User: A phenylalanine sits beside a tryptophan at this site on the HTH LytTR-type domain of the Bacillus anthracis sensory transduction protein LytT.

The target sequence is: LALPIEESIVLVNIEDIVYVGLVDGKVTVKTVRETYVTHDTLVILEKKLPQASFMRVHRSFIANINHITEIQPWFNSTYNLIMKEGSKVPVSRTYAKELKKLLRI

The starting nanobody is: ELQLVESGGGLVQAGGSLTVSCAASGDTISGYVVGWSRQAPGKERELVAEISTGGRTYYADTVKGRFTISRDNAKNTLYLQMNSLKPEDTAMYYCAAQPASDDDGTIHWGQGTQVTVSG

A model of the two together, with the target as the first chain:
């Protein structure tokens, strides 16, 4: 995956990506090793990432389905995803229906 | 704005009962989904129970049948009745509220009340 970071382009292994999200107003790509801040938008990254492995789960987050270890119920019919490296990714009520369908729950 | 203050925590023997309360101020809870979460030492905060604006309830599997959530909109207060307490229920209990229409919004948290269950 090619990520525009400042004046450079950084190549990131898609399999290592845990999630992409808006963190402190910045589009952030979290990998198992590092965290990158990119100029790409969530909409752009959603299109670049393989749809078989990545799903929008919140207006501000795209999760790697292959890194999900646990799905915890949360307030107001929302969920938290527990990722392999320990991150929590929120699932909004709007996206929870599609996620449950994908995971057969 | 909306502020939540828990009370009623304490030390109780296993098998005992305890009621914790949450008083809201600065806004009415009538438009909010309200609930309780807990955090045991070394663990992440987990949802315990919630009650919708219409009175629909949810309970975590670990407390179902033992805990009862209720709300009193006139008193701007919510309650958690905890029966058949186990040492595993030992945690800081937090009151929480979120506007019912809010999908992605911030959860309002109280400061917590400690419940300790001794064997």
């Amino acid at each position: 995956l090619a990520l525009p970071i400042e004046e450079s382009i950084v190549l990131v292994n898609i399999e290592d990506i845990v999630y992409v999200g808006l963190v402190d107003g910045k589009v952030t790509v979290k990998t198992v090793r590092e965290t990158y801040v990119t100029h790409d938008t969530l909409v752009i990254l959603e299109k670049k990432l393989p749809q078989a492995s990545f799903m929008r789960v919140h207006r501000s987050f795209i999760a790697n389905i292959n890194h999900i270890t646990e799905i915890q119920p949360w307030f107001n019919s929302t969920y938290n995803l527990i990722m392999k490296e320990g991150s929590k990714v929120p699932v909004s009520r709007t996206y929870a229906k599609e996620l449950k369908k994908l995971l057969r729950i | 704005e909306l502020q939540l203050v828990e009370s009623g925590g304490g030390l109780v023997q296993a098998g005992g009962s305890l009621t914790v309360s949450c008083a809201a101020s600065g806004d009415t809870i009538s438009g909010y989904v309200v609930g309780w979460s807990r955090q045991a030492p070394g663990k992440e905060r987990e949802l315990v129970a919630e009650i919708s604006t219409g009175g629909r309830t949810y309970y975590a599997d670990t407390v179902k049948g033992r805990f009862t959530i209720s709300r009193d909109n006139a008193k701007n207060t919510l309650y958690l009745q905890m029966n058949s307490l186990k040492p595993e229920d030992t945690a800081m209990y937090y009151c929480a509220a979120q506007p019912a229409s809010d999908d992605d919004g911030t959860i309002h948290w109280g400061q917590g009340t400690q419940v300790t269950v001794s064997g």

How do they meet?

Advisor: The binder's L47, E50, A96 and I107 surround that phenylalanine, target F75, while framework residues meet W74 and CDR3 reaches R59, N76 and R93. Numbering is sequential along each chain, not an antibody scheme. Every structure, gain, loss and neutral result here is computed rather than measured.

User: The first trial makes binder substitutions V34L, P99L and D104E. What happens?

Advisor: V34 has no steady contact, P99 grazes target N76, and D104 lies against H58 and salt-bridges R59. Predicted binding is improved, making this the current lead. E104 hydrogen-bonds to target S92, T94 and the R59 backbone, while the leucines only brush the target. Glutamate's extra reach may contribute, but this trial cannot separate the three.

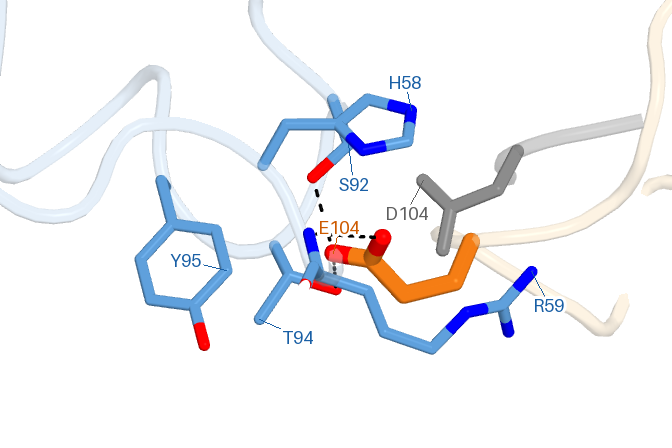
D104E is shown with the old side chain gray, the new one orange, and target H58, R59, S92, T94 and Y95 blue. Dashes in these pictures mark polar contacts in a single prediction; the description keeps to bonds found in a majority of the models.

User: What about S101D in CDR3?

Advisor: S101 makes no lasting contact. The substitution is expected to help and joins the current lead. D101 only skims target R93, so the contacts offer little explanation.

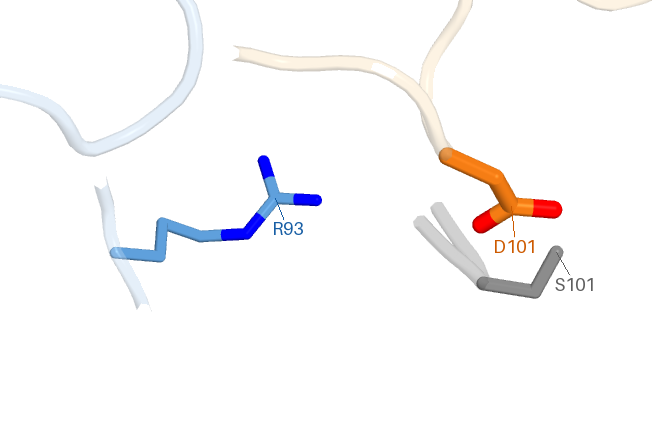
S101D is shown with target R93.

User: And E104D?

Advisor: In the current lead, E104 rests against target H58, R59 and S92, hydrogen-bonding to the latter two and salt-bridging R59. Predicted binding is reduced, so glutamate stays. D104 hydrogen-bonds to S92 and T94 but lacks the salt bridge, suggesting that a side chain one carbon shorter fits less well.

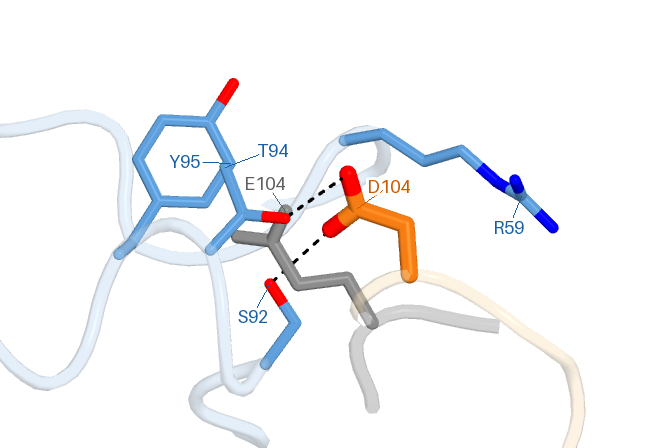
E104D appears with target R59, S92, T94 and Y95, the old binder laid onto the new pose.

User: What does T106P do?

Advisor: T106, in CDR3, has no steady target partner. Predicted binding is improved, and the current lead takes the proline. It has no steady partner either, but proline restricts the backbone and may help hold the loop's shape.

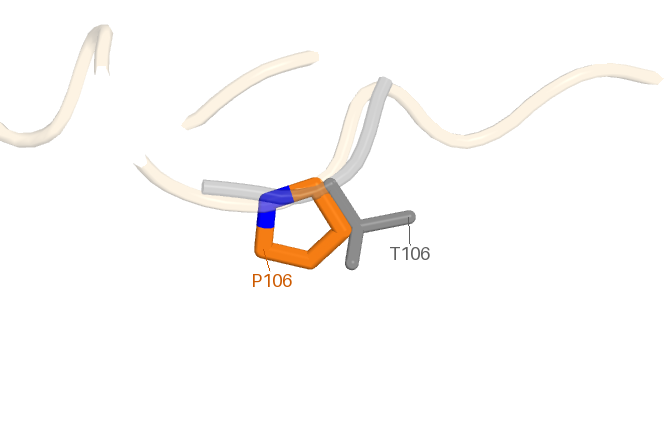
T106P is shown, with no target residue close enough to draw.

User: How about V33M in CDR1?

Advisor: V33 nestles against target F75 and N76. Methionine is expected to hurt and is dropped. It touches the same pair, so perhaps compact valine simply fits the space better than a long, flexible chain.

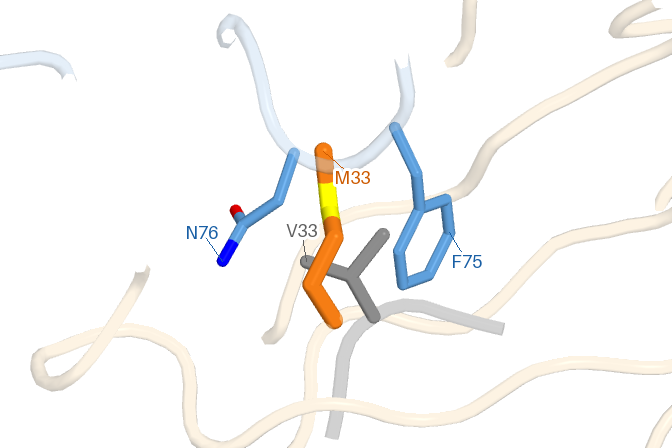
V33M is shown with target F75 and N76.

User: What if L34V, L99P and E104D come together?

Advisor: L34 grazes target F75, the L99 backbone hydrogen-bonds to N76, and E104 engages H58, R59 and S92. Predicted binding is greatly reduced, and the current lead stands. V34 still grazes F75, but P99 loses the N76 bond and D104 the R59 salt bridge. Proline lacks a backbone NH and aspartate has less reach, so either could contribute.

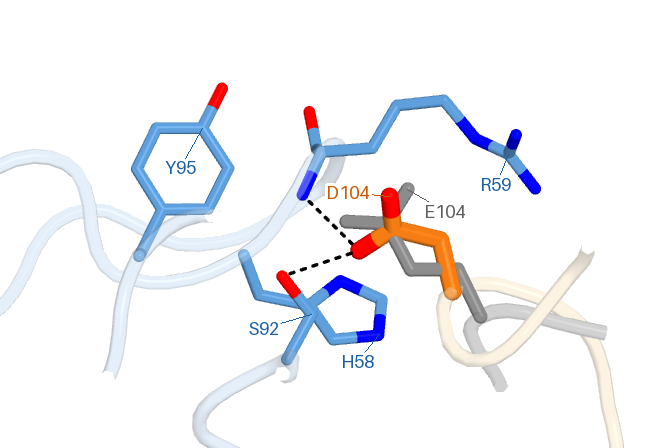
E104D is shown with target H58, R59, S92 and Y95.

User: And D101S alone?

Advisor: D101 lightly touches target R93. Serine is expected to hurt slightly, so aspartate remains. S101 makes similarly faint contact, while binder D103 stops resting on target S92, hinting at an indirect effect through the loop.

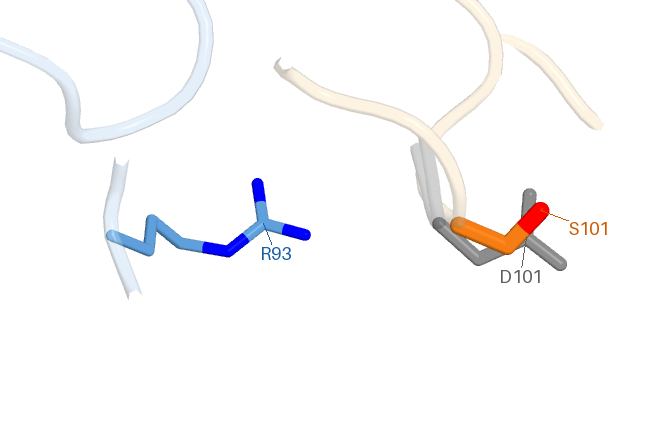
D101S is shown with target R93.

User: What about L99P, D101S and P106T?

Advisor: L99 bonds through its backbone to target N76, D101 skims R93, and P106 has no stable contact. The combination greatly reduces predicted binding and is set aside. The N76 bond disappears, and neither S101 nor T106 holds a contact. Adding one proline and removing another may reshape CDR3, though their shares are unresolved.

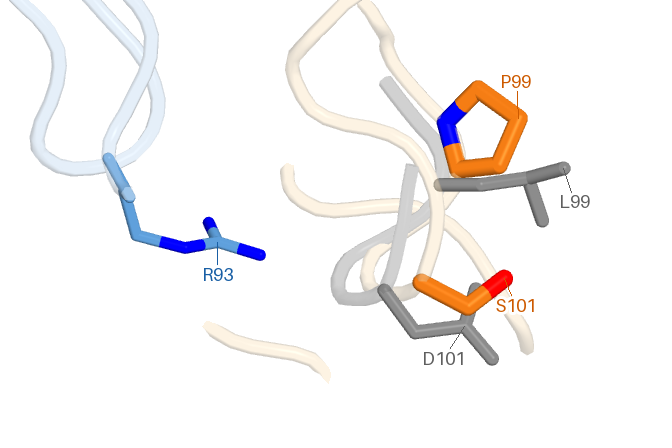
L99P and D101S are shown with target R93.

User: How does D101Y fare?

Advisor: D101 has just that glancing contact with target R93. Predicted binding is essentially unchanged, and the current lead keeps aspartate. Y101 also brushes R93, while binder D102 loses its salt bridge to target R59. Since neutral tyrosine serves about as well, negative charge seems unnecessary at 101.

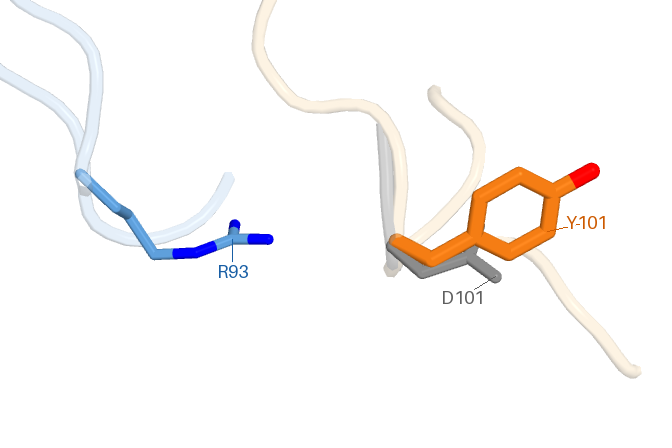
D101Y is shown with target R93.

User: And D101S, E104D and P106T together?

Advisor: D101 skims target R93, E104 engages H58, R59 and S92, and P106 has no regular partner. This is expected to hurt greatly, so none is kept. The S101 backbone bonds to R93 and T106 bonds to R59, but D104 only grazes those arginines. The new hydrogen bonds apparently cannot replace the glutamate network and other lost CDR3 contacts.

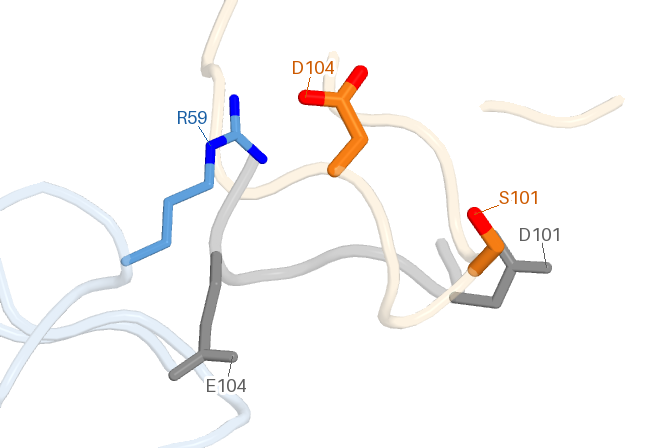
E104D and D101S appear with target R59, the old binder laid onto the new pose.

User: What does E104S do?

Advisor: E104 pairs its charge with target R59 and also contacts H58 and S92. Predicted binding is sharply reduced, and serine is rejected. S104 still hydrogen-bonds to all three but cannot form a salt bridge, and binder L99 loses its bond to target N76. Hydrogen bonds alone seem insufficient here.

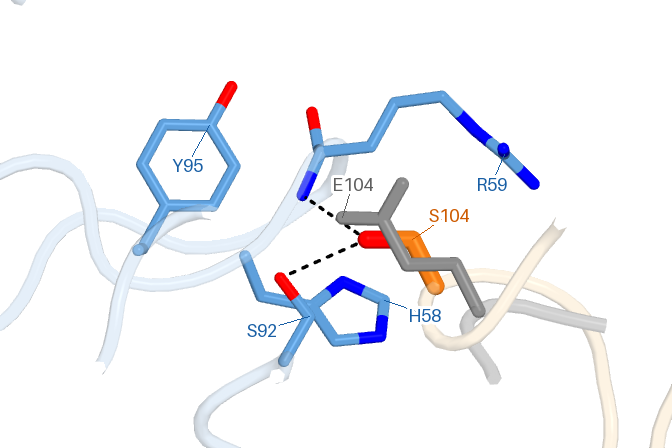
E104S is shown with target H58, R59, S92 and Y95.

User: And E104D alone, now that the binder carries P106?

Advisor: E104 starts with the same contacts to target H58, R59 and S92. The reduction in predicted binding is large, so glutamate stays. D104 keeps the R59 salt bridge this time, yet binder L99 lets go of target N76, and binder D103 of target T78 and S92. Length probably matters as well as charge, letting neighbouring residues stay seated.

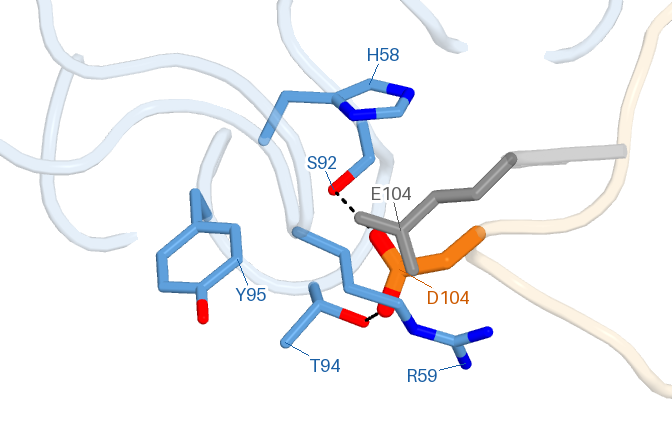
E104D is shown with target H58, R59, S92, T94 and Y95.

User: What about G54D in CDR2?

Advisor: G54 has no persistent target contact. The substitution leaves predicted binding about unchanged and is not carried forward. D54 finds no partner either, consistent with a position outside the interface.

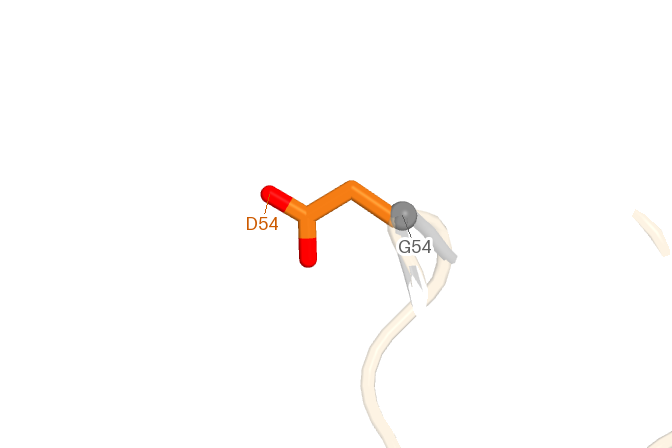
G54D is shown, with no target residue near enough to draw.

User: How do L34I, A100N and D103T fare?

Advisor: L34 brushes target F75, and the A100 backbone bonds to R93. D103 lies against target T78, S92 and R93, salt-bridging the arginine. Together they are expected to hurt substantially and are discarded. I34 and N100 preserve the old contacts, whereas T103 gains N76 but loses S92 and the salt bridge. The missing charge is a plausible cause, though it is not isolated.

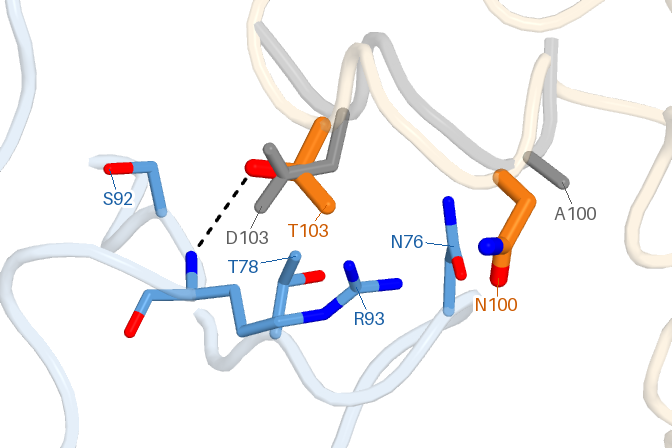
D103T and A100N are shown with target N76, T78, S92 and R93.

User: And L34V, G54S and D101S?

Advisor: L34 and D101 lightly touch target F75 and R93 respectively, and G54 has no steady contact. Predicted binding is roughly unchanged, leaving the current lead in place. The replacements behave much like the old residues, although two bonds to target R59 disappear elsewhere. These positions appear fairly tolerant, at least in this combination.

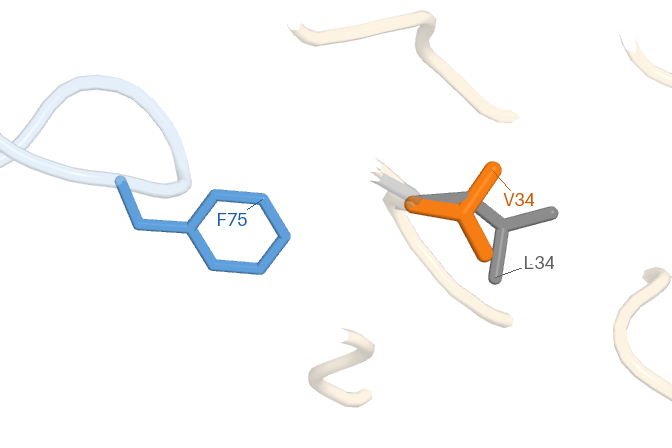
L34V is shown with target F75.

User: What does V33W do?

Advisor: V33 sits against target F75 and N76. Predicted binding is greatly reduced, so valine remains. W33 adds a hydrogen bond to N76, but binder E50 comes off target F75, and binder D103 loses its salt bridge to target R93. The bulky ring probably disturbs the surrounding fit.

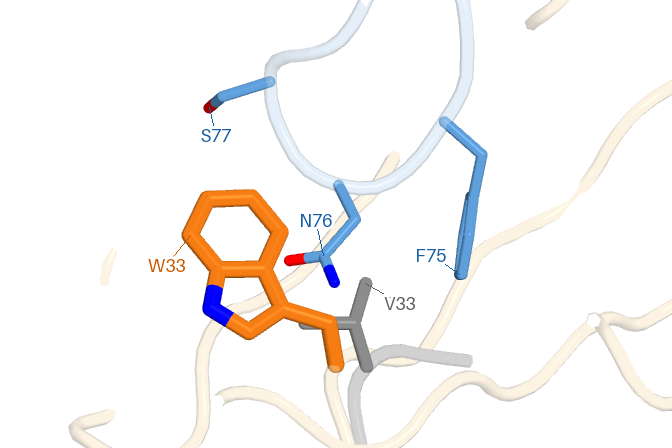
V33W is shown with target F75, N76 and S77.

User: How about G35W in CDR1?

Advisor: G35 just reaches target F75. Tryptophan is expected to hurt severely and is not adopted. No reliable pose emerges, so its contacts are unknown. Glycine has no side chain and may leave room that F75 needs.

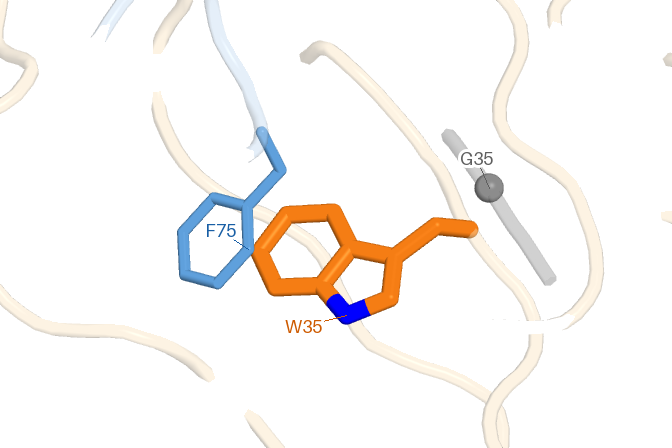
G35W is shown with target F75.

User: And Q98S in CDR3?

Advisor: Q98 lies against target F75 and hydrogen-bonds to N76. Predicted binding is strongly reduced, so glutamine is retained. S98 scarcely reaches N76, and binder D102 and D103 lose their salt bridges. Serine seems too short to supply both the packing and the polar contact.

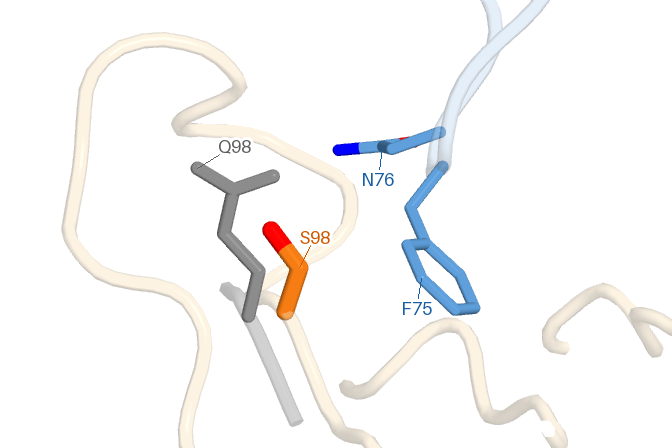
Q98S is shown with target F75 and N76.

User: What about V33Y?

Advisor: V33 again starts against target F75 and N76. Tyrosine is expected to hurt and is left out. Y33 touches both, but binder E50 and L99 lose their hydrogen bonds to target N76. As with methionine and tryptophan, extra size is the likely problem.

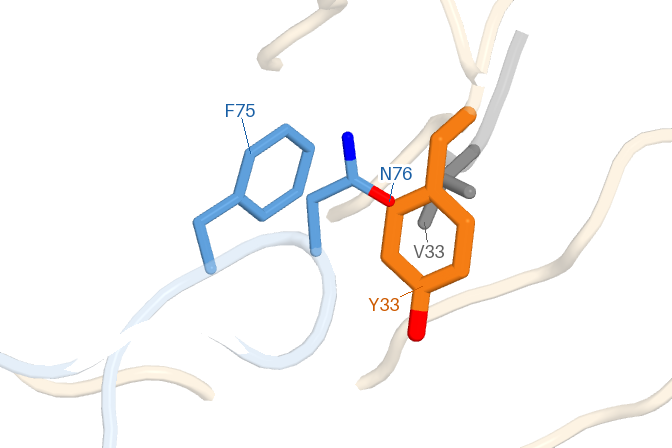
V33Y is shown with target F75 and N76.

User: Which design comes out best overall?

Advisor: It carries V34L, P99L, S101D, D104E and T106P. Predicted binding is greatly improved over the start, with moderate confidence in the modelled interface.

Its sequence is: ELQLVESGGGLVQAGGSLTVSCAASGDTISGYVLGWSRQAPGKERELVAEISTGGRTYYADTVKGRFTISRDNAKNTLYLQMNSLKPEDTAMYYCAAQLADDDEGPIHWGQGTQVTVSG

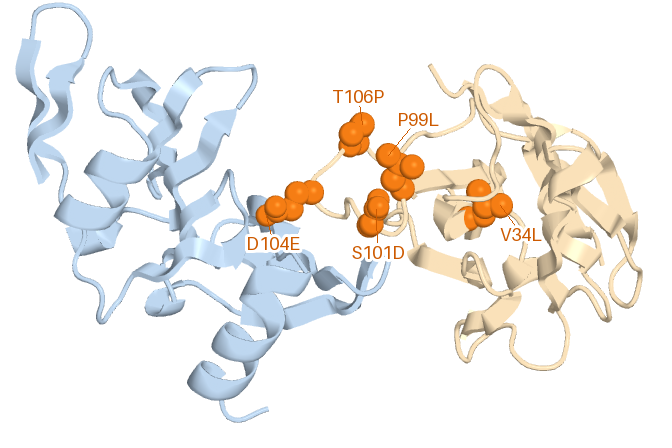
The final complex shows the target in pale blue, the binder in pale orange, and side chains that differ from the start as orange spheres.

User: What does this target want from a binder?

Advisor: The predictions favor a snug, largely hydrophobic cradle for target W74 and F75, involving binder L47, E50, A96, I107 and W109, though no trial varies these. Beside target F75 and N76, they favor compact valine at binder position 33, glycine at 35, the long polar glutamine at 98, and a backbone free to hydrogen-bond at 99.

Target R59 and R93 appear to suit an acidic CDR3. The clearest preference is for glutamate at binder position 104, with less direct support for aspartate at 103. Proline at 106 is expected to help without steady contact, and aspartate or tyrosine serves at 101. The predictions argue against bulk at 33 or 35, shorter side chains at 98 or 104 and, from combined substitutions only, proline at 99.